Engineer: How does a nanobody grip a mostly helical surface where greasy side chains and glycines lie among charged groups? The target is an antibiotic biosynthesis monooxygenase from Hymenobacter.

Target sequence: MKEDPRICLTVHYWAQSGRSAEVIAFLRMVALGNAQEPGMLDFQVYQAECDPHRILVYEVFVDQAGLDAHRASDHYDTYVRGGVFPLLRERTVEAYRPAFYQP

Starting nanobody: QVQLVEYGGGSVQAGGYLRLSCVASGSVSSIAIVGWYRQAPGKERELVASILSGGSTYYADSVKGRFTISRDNAKNTVYLQMNSLKPEDTAVYYCAAAVFGRPTFSYWGQGTQVTVSS

Predicted complex (target, then binder):
């Protein structure tokens, strides 16, 4: 059996009070930059219903090299490190592998 | 268009301090983020600090507690105060600006050398 090399991330951003709209705006710029990454398979952004300051980012990368390239990208530096991080109270990241063998 | 010019680089002994300035001109009202990058010989460049138009800041772990980024909007200038300097801080320091609607930092200064001797 071949292992699925894909890496799935859940990124939890907790925005500072009143700053969630700005966080989302910067994440839209990240999404635009992600279009140039062959290793980025999926990038989805969600806002929690019960707390608008909590933002979930779901990401899927083709493999570890795809994730490494994303974190080294100019748009990541610009809008994640340079834009989103200044607006956060807290952030956490969890990594997952696909549980099912996809057809 | 935005132009950025860095000032304040130089040589200092370990434990010393320097203050870099980044003076912006042109369409400065469009700037969303100003960042300081550094690049040591043989290494990839690194974002060390950034400041948003609203004043919120970010610091890389390698400089937290030692470097402070600030801005003077009347002078269109962003400062990087570098305290407790170490030889590993030796690099060319670049100011960069991201404007709304552009995918990355689109405007860059020419860089200023910082050298920290042991």
């Amino acid at each position: 059996m071949k292992e699925d090399p894909r890496i799935c991330l859940t990124v939890h951003y907790w925005a500072q009070s009143g700053r969630s709209a700005e966080v989302i705006a910067f994440l839209r710029m990240v999404a635009l930059g992600n279009a140039q990454e062959p290793g980025m398979l999926d990038f989805q952004v969600y806002q929690a219903e019960c707390d608008p300051h909590r933002i979930l980012v779901y990401e899927v990368f083709v493999d570890q090299a795809g994730l490494d390239a994303h974190r080294a990208s100019d748009h990541y530096d610009t809008y994640v490190r340079g834009g989103v991080f200044p607006l956060l109270r807290e952030r956490t990241v969890e990594a997952y592998r696909p549980a099912f063998y996809q057809p | 268009q935005v132009q950025l010019v860095e000032y304040g680089g130089g040589s200092v002994q370990a434990g010393g301090y320097l203050r870099l300035s980044c003076v912006a001109s042109g369409s400065v009202s469009s700037i969303a983020i100003v960042g300081w990058y550094r690049q040591a010989p043989g290494k990839e460049r690194e974002l060390v600090a950034s400041i948003l138009s609203g004043g919120s800041t970010y610091y890389a772990d390698s400089v937290k507690g030692r470097f402070t980024i600030s801005r003077d909007n009347a002078k269109n200038t962003v400062y990087l105060q570098m305290n407790s300097l170490k030889p590993e801080d030796t690099a060319v320091y670049y100011c960069a600006a991201a404007v709304f609607g552009r995918p990355t930092f689109s405007y860059w200064g020419q860089g200023t050398q910082v050298t920290v001797s042991s």

Analyst: The structures and binding changes here all come from computation, not measurement. Numbering runs sequentially along each chain, without an antibody scheme. Each design is compared with the baseline, the best design so far.

Engineer: In the binder's CDR3 loop, the R102 backbone hydrogen-bonds to target Y79, while F105 rests on target T78 and bonds to it through its own backbone. What do R102Y and F105L do together?

Analyst: The design ranks far lower, with no reliable placement on the target. Losing the charge at 102 or the ring at 105 could matter, but the pair cannot be separated.

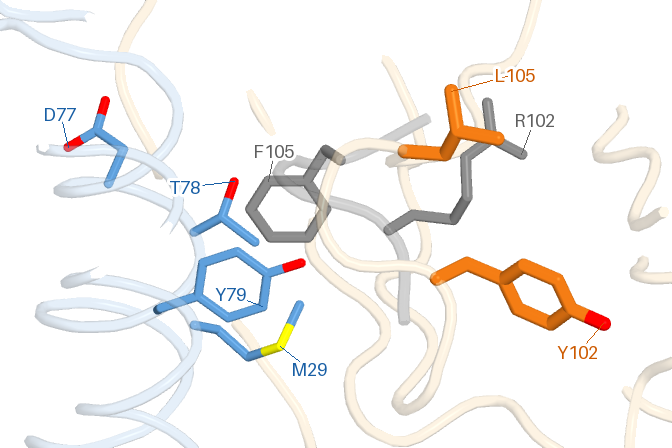
R102Y and F105L near target T78 and Y79, with old side chains gray, new ones orange and target residues blue. In every panel, a dashed line is a polar contact in that particular model; the description keeps to bonds found in a majority of the models.

Engineer: Binder P103, in the same loop, only grazes target M29, H75 and Y79. What about P103F?

Analyst: It is predicted to bind much more weakly, and its position becomes uncertain. Proline restricts the backbone, so it may shape the loop despite making little contact.

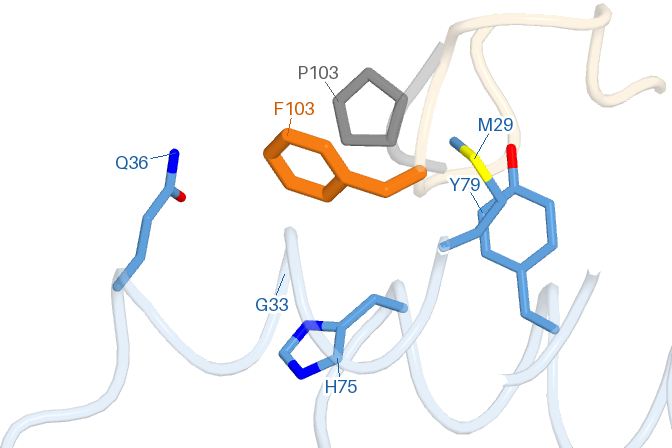
P103F beside target M29, H75 and Y79.

Engineer: Y58 in CDR2 lies against target R81, F85 and P86, and G101 in CDR3 brushes target M29. How does Y58I with G101Y fare?

Analyst: It is a far poorer predicted binder, lacking a dependable docking. Isoleucine removes a broad ring, and tyrosine may crowd a place suited to glycine. Either could be responsible.

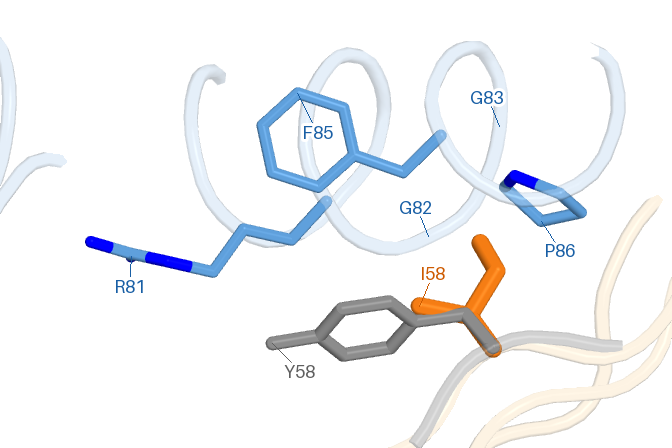
Y58I overlaid on the earlier pose, near target R81, F85 and P86.

Engineer: T57 in CDR2 makes only glancing contact with target P86. What happens with T57H?

Analyst: The modelled interface improves, and this becomes the baseline. Histidine still only skims P86, but binder framework residue Y37 gains a hydrogen bond to target D77. The benefit may be indirect, through a small shift in seating.

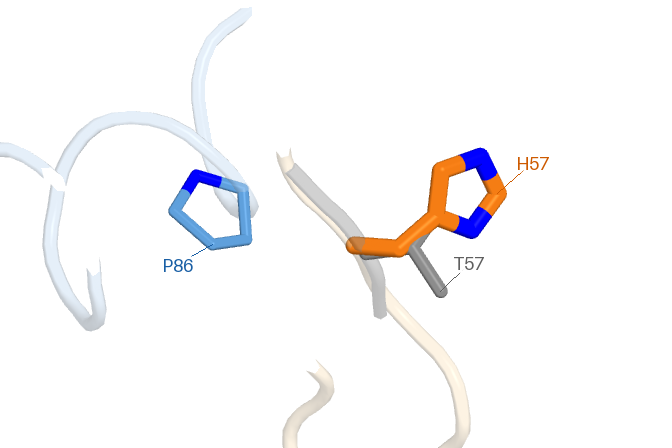
T57H beside target P86.

Engineer: S50 in CDR2 sits against target G82 and hydrogen-bonds to its backbone. And S50D?

Analyst: The modelled interaction gets much weaker. The nanobody docks differently, with D50 forming a salt bridge to target R28. The original snug spot probably tolerates a carboxylate poorly, and a new ion pair need not mean a better interface.

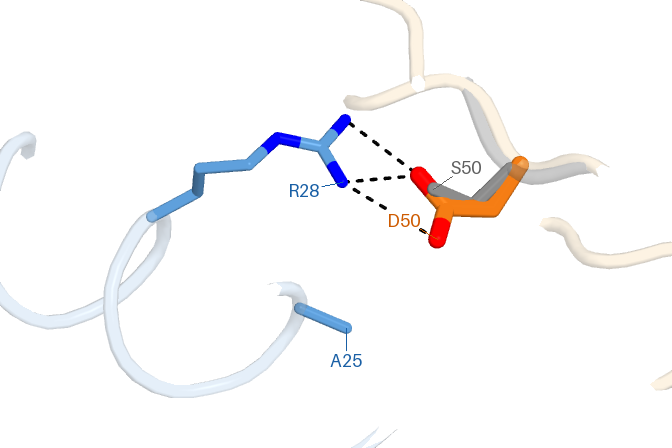
S50D near target A25 and R28, with the earlier binder overlaid on the variant's pose.

Engineer: Back in CDR3, R102 has its backbone bond to target Y79, and T104 touches target D74 and H75. What comes of R102F with T104S?

Analyst: The pair is predicted to bind more tightly, and both mutations join the baseline. F102 keeps the backbone bond, while S104 contacts only D74. The contacts don't explain the gain, and neither mutation can claim it alone.

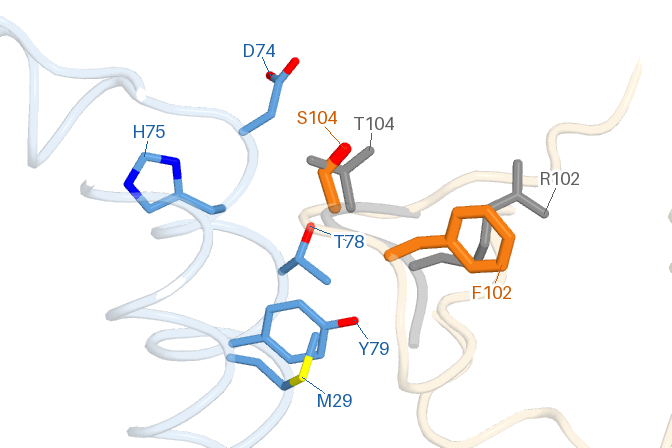
R102F and T104S among target D74, H75 and Y79.

Engineer: I33 in CDR1 nestles among target F26, T78, Y79, G82 and G83, and binder S50 bonds to that same G82. Suppose I33L and S50A come together?

Analyst: That ranks far lower, and no trustworthy complex emerges. Leucine branches differently and alanine lacks the hydroxyl, so altered packing, a lost hydrogen bond or both may be the cause.

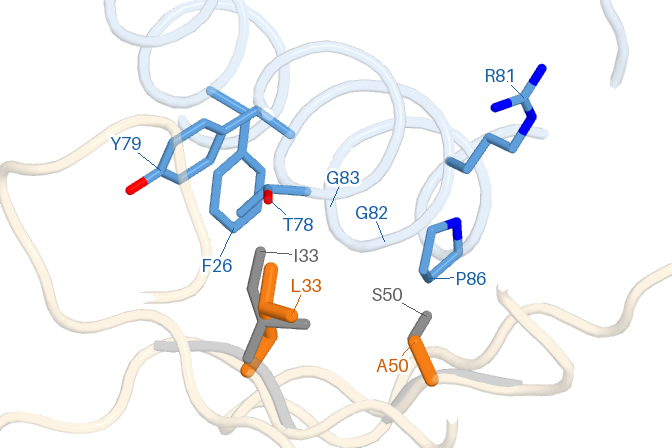
I33L and S50A overlaid on the earlier pose, near target F26, Y79 and G82.

Engineer: What about Y58W, where the CDR2 tyrosine meets target R81, F85 and P86?

Analyst: It is a better predicted binder and is carried forward. Tryptophan has the same three partners. Its larger ring plausibly covers more of the surface formed by the two target rings and arginine's carbon chain.

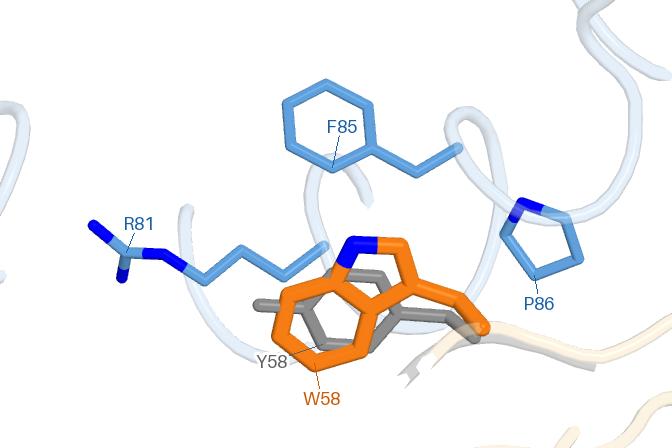
Y58W against target R81, F85 and P86.

Engineer: L52 in CDR2 contacts target F26, P86 and L87. How does L52T compare?

Analyst: The modelled interface deteriorates sharply. Threonine keeps F26 and P86 but loses L87, and is probably too short and polar for this hydrophobic patch.

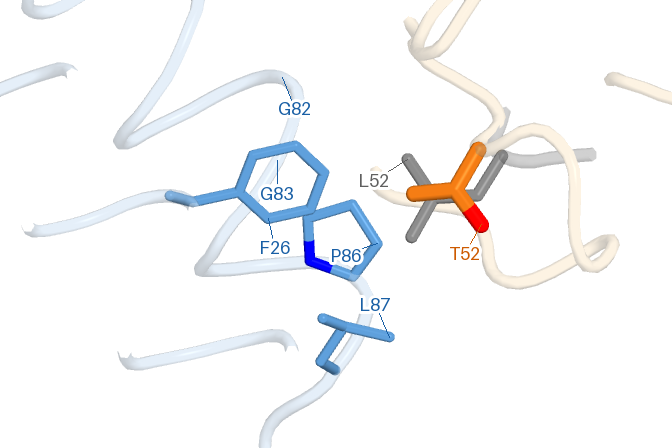
L52T near target F26, P86 and L87.

Engineer: Binder W58 now covers target R81, F85 and P86. What does W58Q do?

Analyst: Predicted binding is much weaker, with no settled placement. A flexible, polar amide seems a poor substitute for a flat aromatic face.

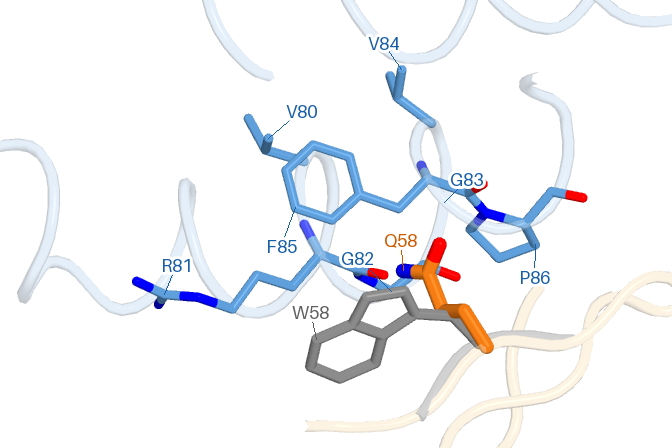
W58Q overlaid on the earlier pose, near target R81, F85 and P86.

Engineer: F100 in CDR3 leans on target A25, F26 and M29. And F100L?

Analyst: It ranks about level, so the baseline keeps phenylalanine. Leucine retains only F26, suggesting that the contacts with A25 and M29 add little.

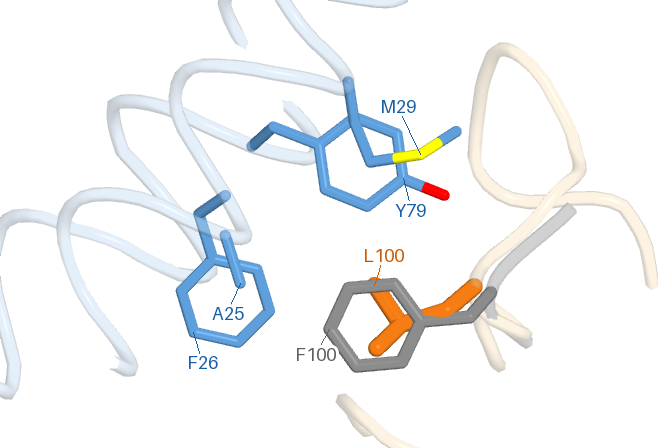
F100L beside target A25, F26 and M29.

Engineer: H57 in CDR2 just skims target P86. What follows from H57L?

Analyst: The modelled interaction gets far weaker. Leucine also grazes P86, while binder I33 loses its contact with target G83. Position 57 again seems to act indirectly, though that small loss hardly explains so large a drop.

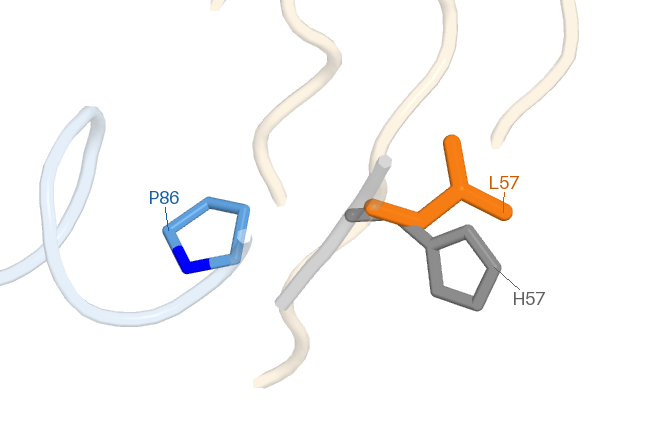
H57L beside target P86.

Engineer: S56 in CDR2 hydrogen-bonds to target R19 and touches target P86, while P103 in CDR3 brushes target H75 and Y79. How about S56K with P103I?

Analyst: The design is a much poorer predicted binder and cannot be placed reliably. Lysine may be repelled by R19, and removing proline may loosen the loop, but their effects are not separated.

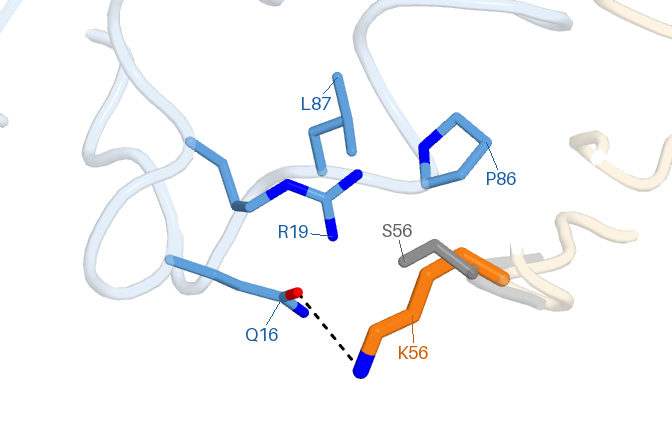
S56K near target Q16, R19 and P86.

Engineer: F102 in CDR3 uses its backbone to bond to target Y79. What does F102I change?

Analyst: It ranks lower, although the bond survives, so the contacts leave the cause open. Isoleucine's branch near the backbone may suit this loop less well than phenylalanine's shape.

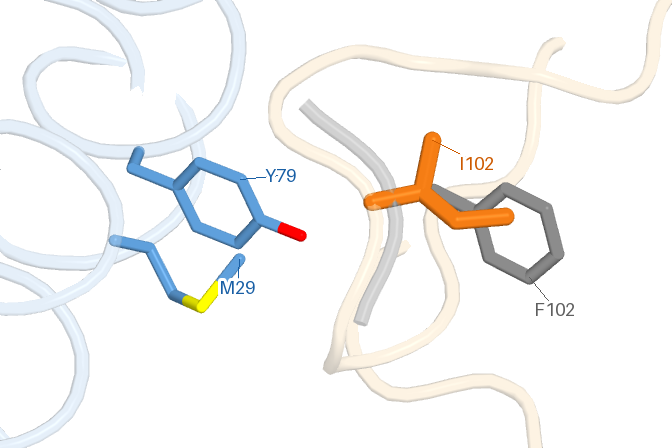
F102I beside target M29 and Y79.

Engineer: And L52A, at the CDR2 leucine that meets target F26, P86 and L87?

Analyst: It is predicted to bind far more weakly, without a convincing docking. As with threonine, the side chain is probably too short to span the patch.

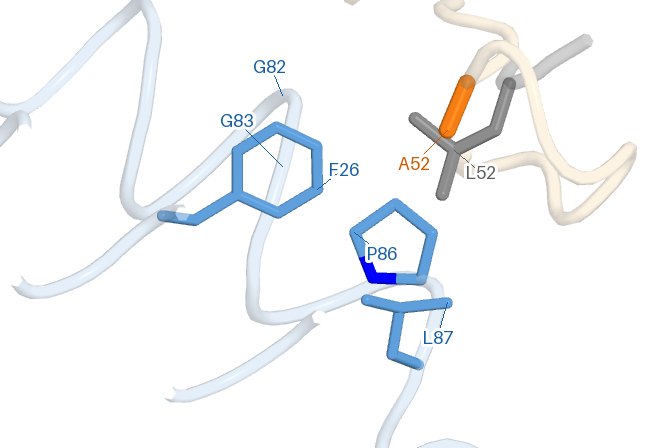
L52A near target F26, P86 and L87.

Engineer: W58 in CDR2 rests on target R81, F85 and P86, and S104 in CDR3 touches target D74. What about W58Q with S104G?

Analyst: This ranks far lower, and its placement is uncertain. W58Q alone already causes a large drop, so losing the ring is probably enough. Glycine brings no rescue, and its own effect is unknown.

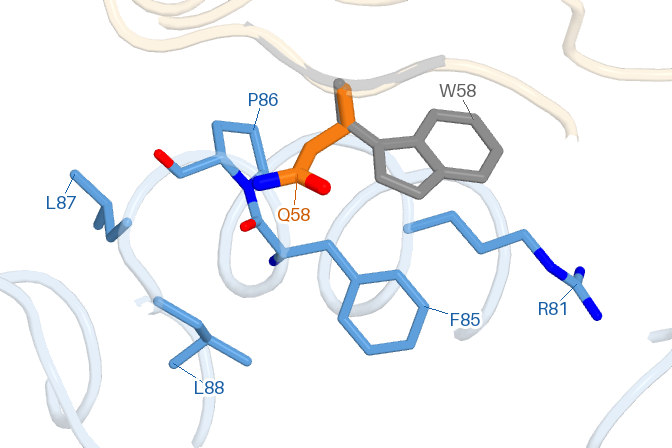
W58Q overlaid on the earlier pose, among target R81, F85, P86 and L87.

Engineer: Which design stands highest overall?

Analyst: The one carrying T57H, Y58W, R102F and T104S. It ranks far above the start, and its interface is predicted with confidence.

Final sequence: QVQLVEYGGGSVQAGGYLRLSCVASGSVSSIAIVGWYRQAPGKERELVASILSGGSHWYADSVKGRFTISRDNAKNTVYLQMNSLKPEDTAVYYCAAAVFGFPSFSYWGQGTQVTVSS

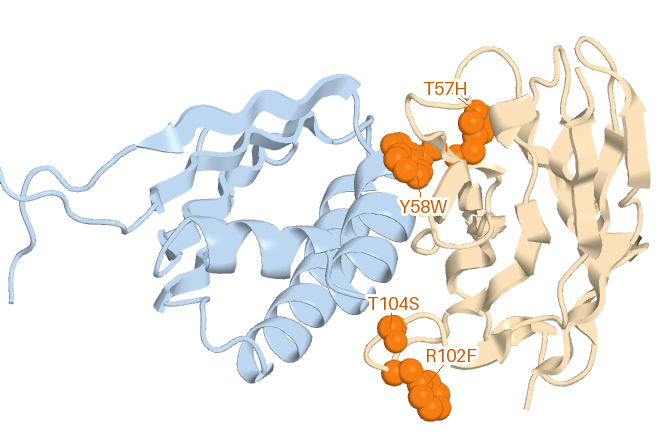
The whole final complex, with the target pale blue, the binder pale orange and side chains that differ from the start as orange spheres.

Engineer: What does this target want from a binder?

Analyst: The predictions favor hydrophobic cover from CDR2: leucine at 52 over target F26, P86 and L87, and a large aromatic at 58, preferably tryptophan, over target R81, F85 and P86. Binder I33 fits against the target's glycine pair, while small serines at 50 and 56 hydrogen-bond to target G82 and R19, although 33 and 56 are never changed alone. Framework Y37 and L47 add contacts around target D77.

In CDR3, the backbones of V99, F102 and F105 bond to target Y79 or T78. The favored loop keeps P103 and pairs F102 with S104, while position 100 accepts phenylalanine or leucine. The predictions argue against a negative charge at binder position 50, a shorter side chain at 52 and losing the ring at 58. They also counsel care in replacing binder H57 or P103, which appear to matter despite scarcely touching the target.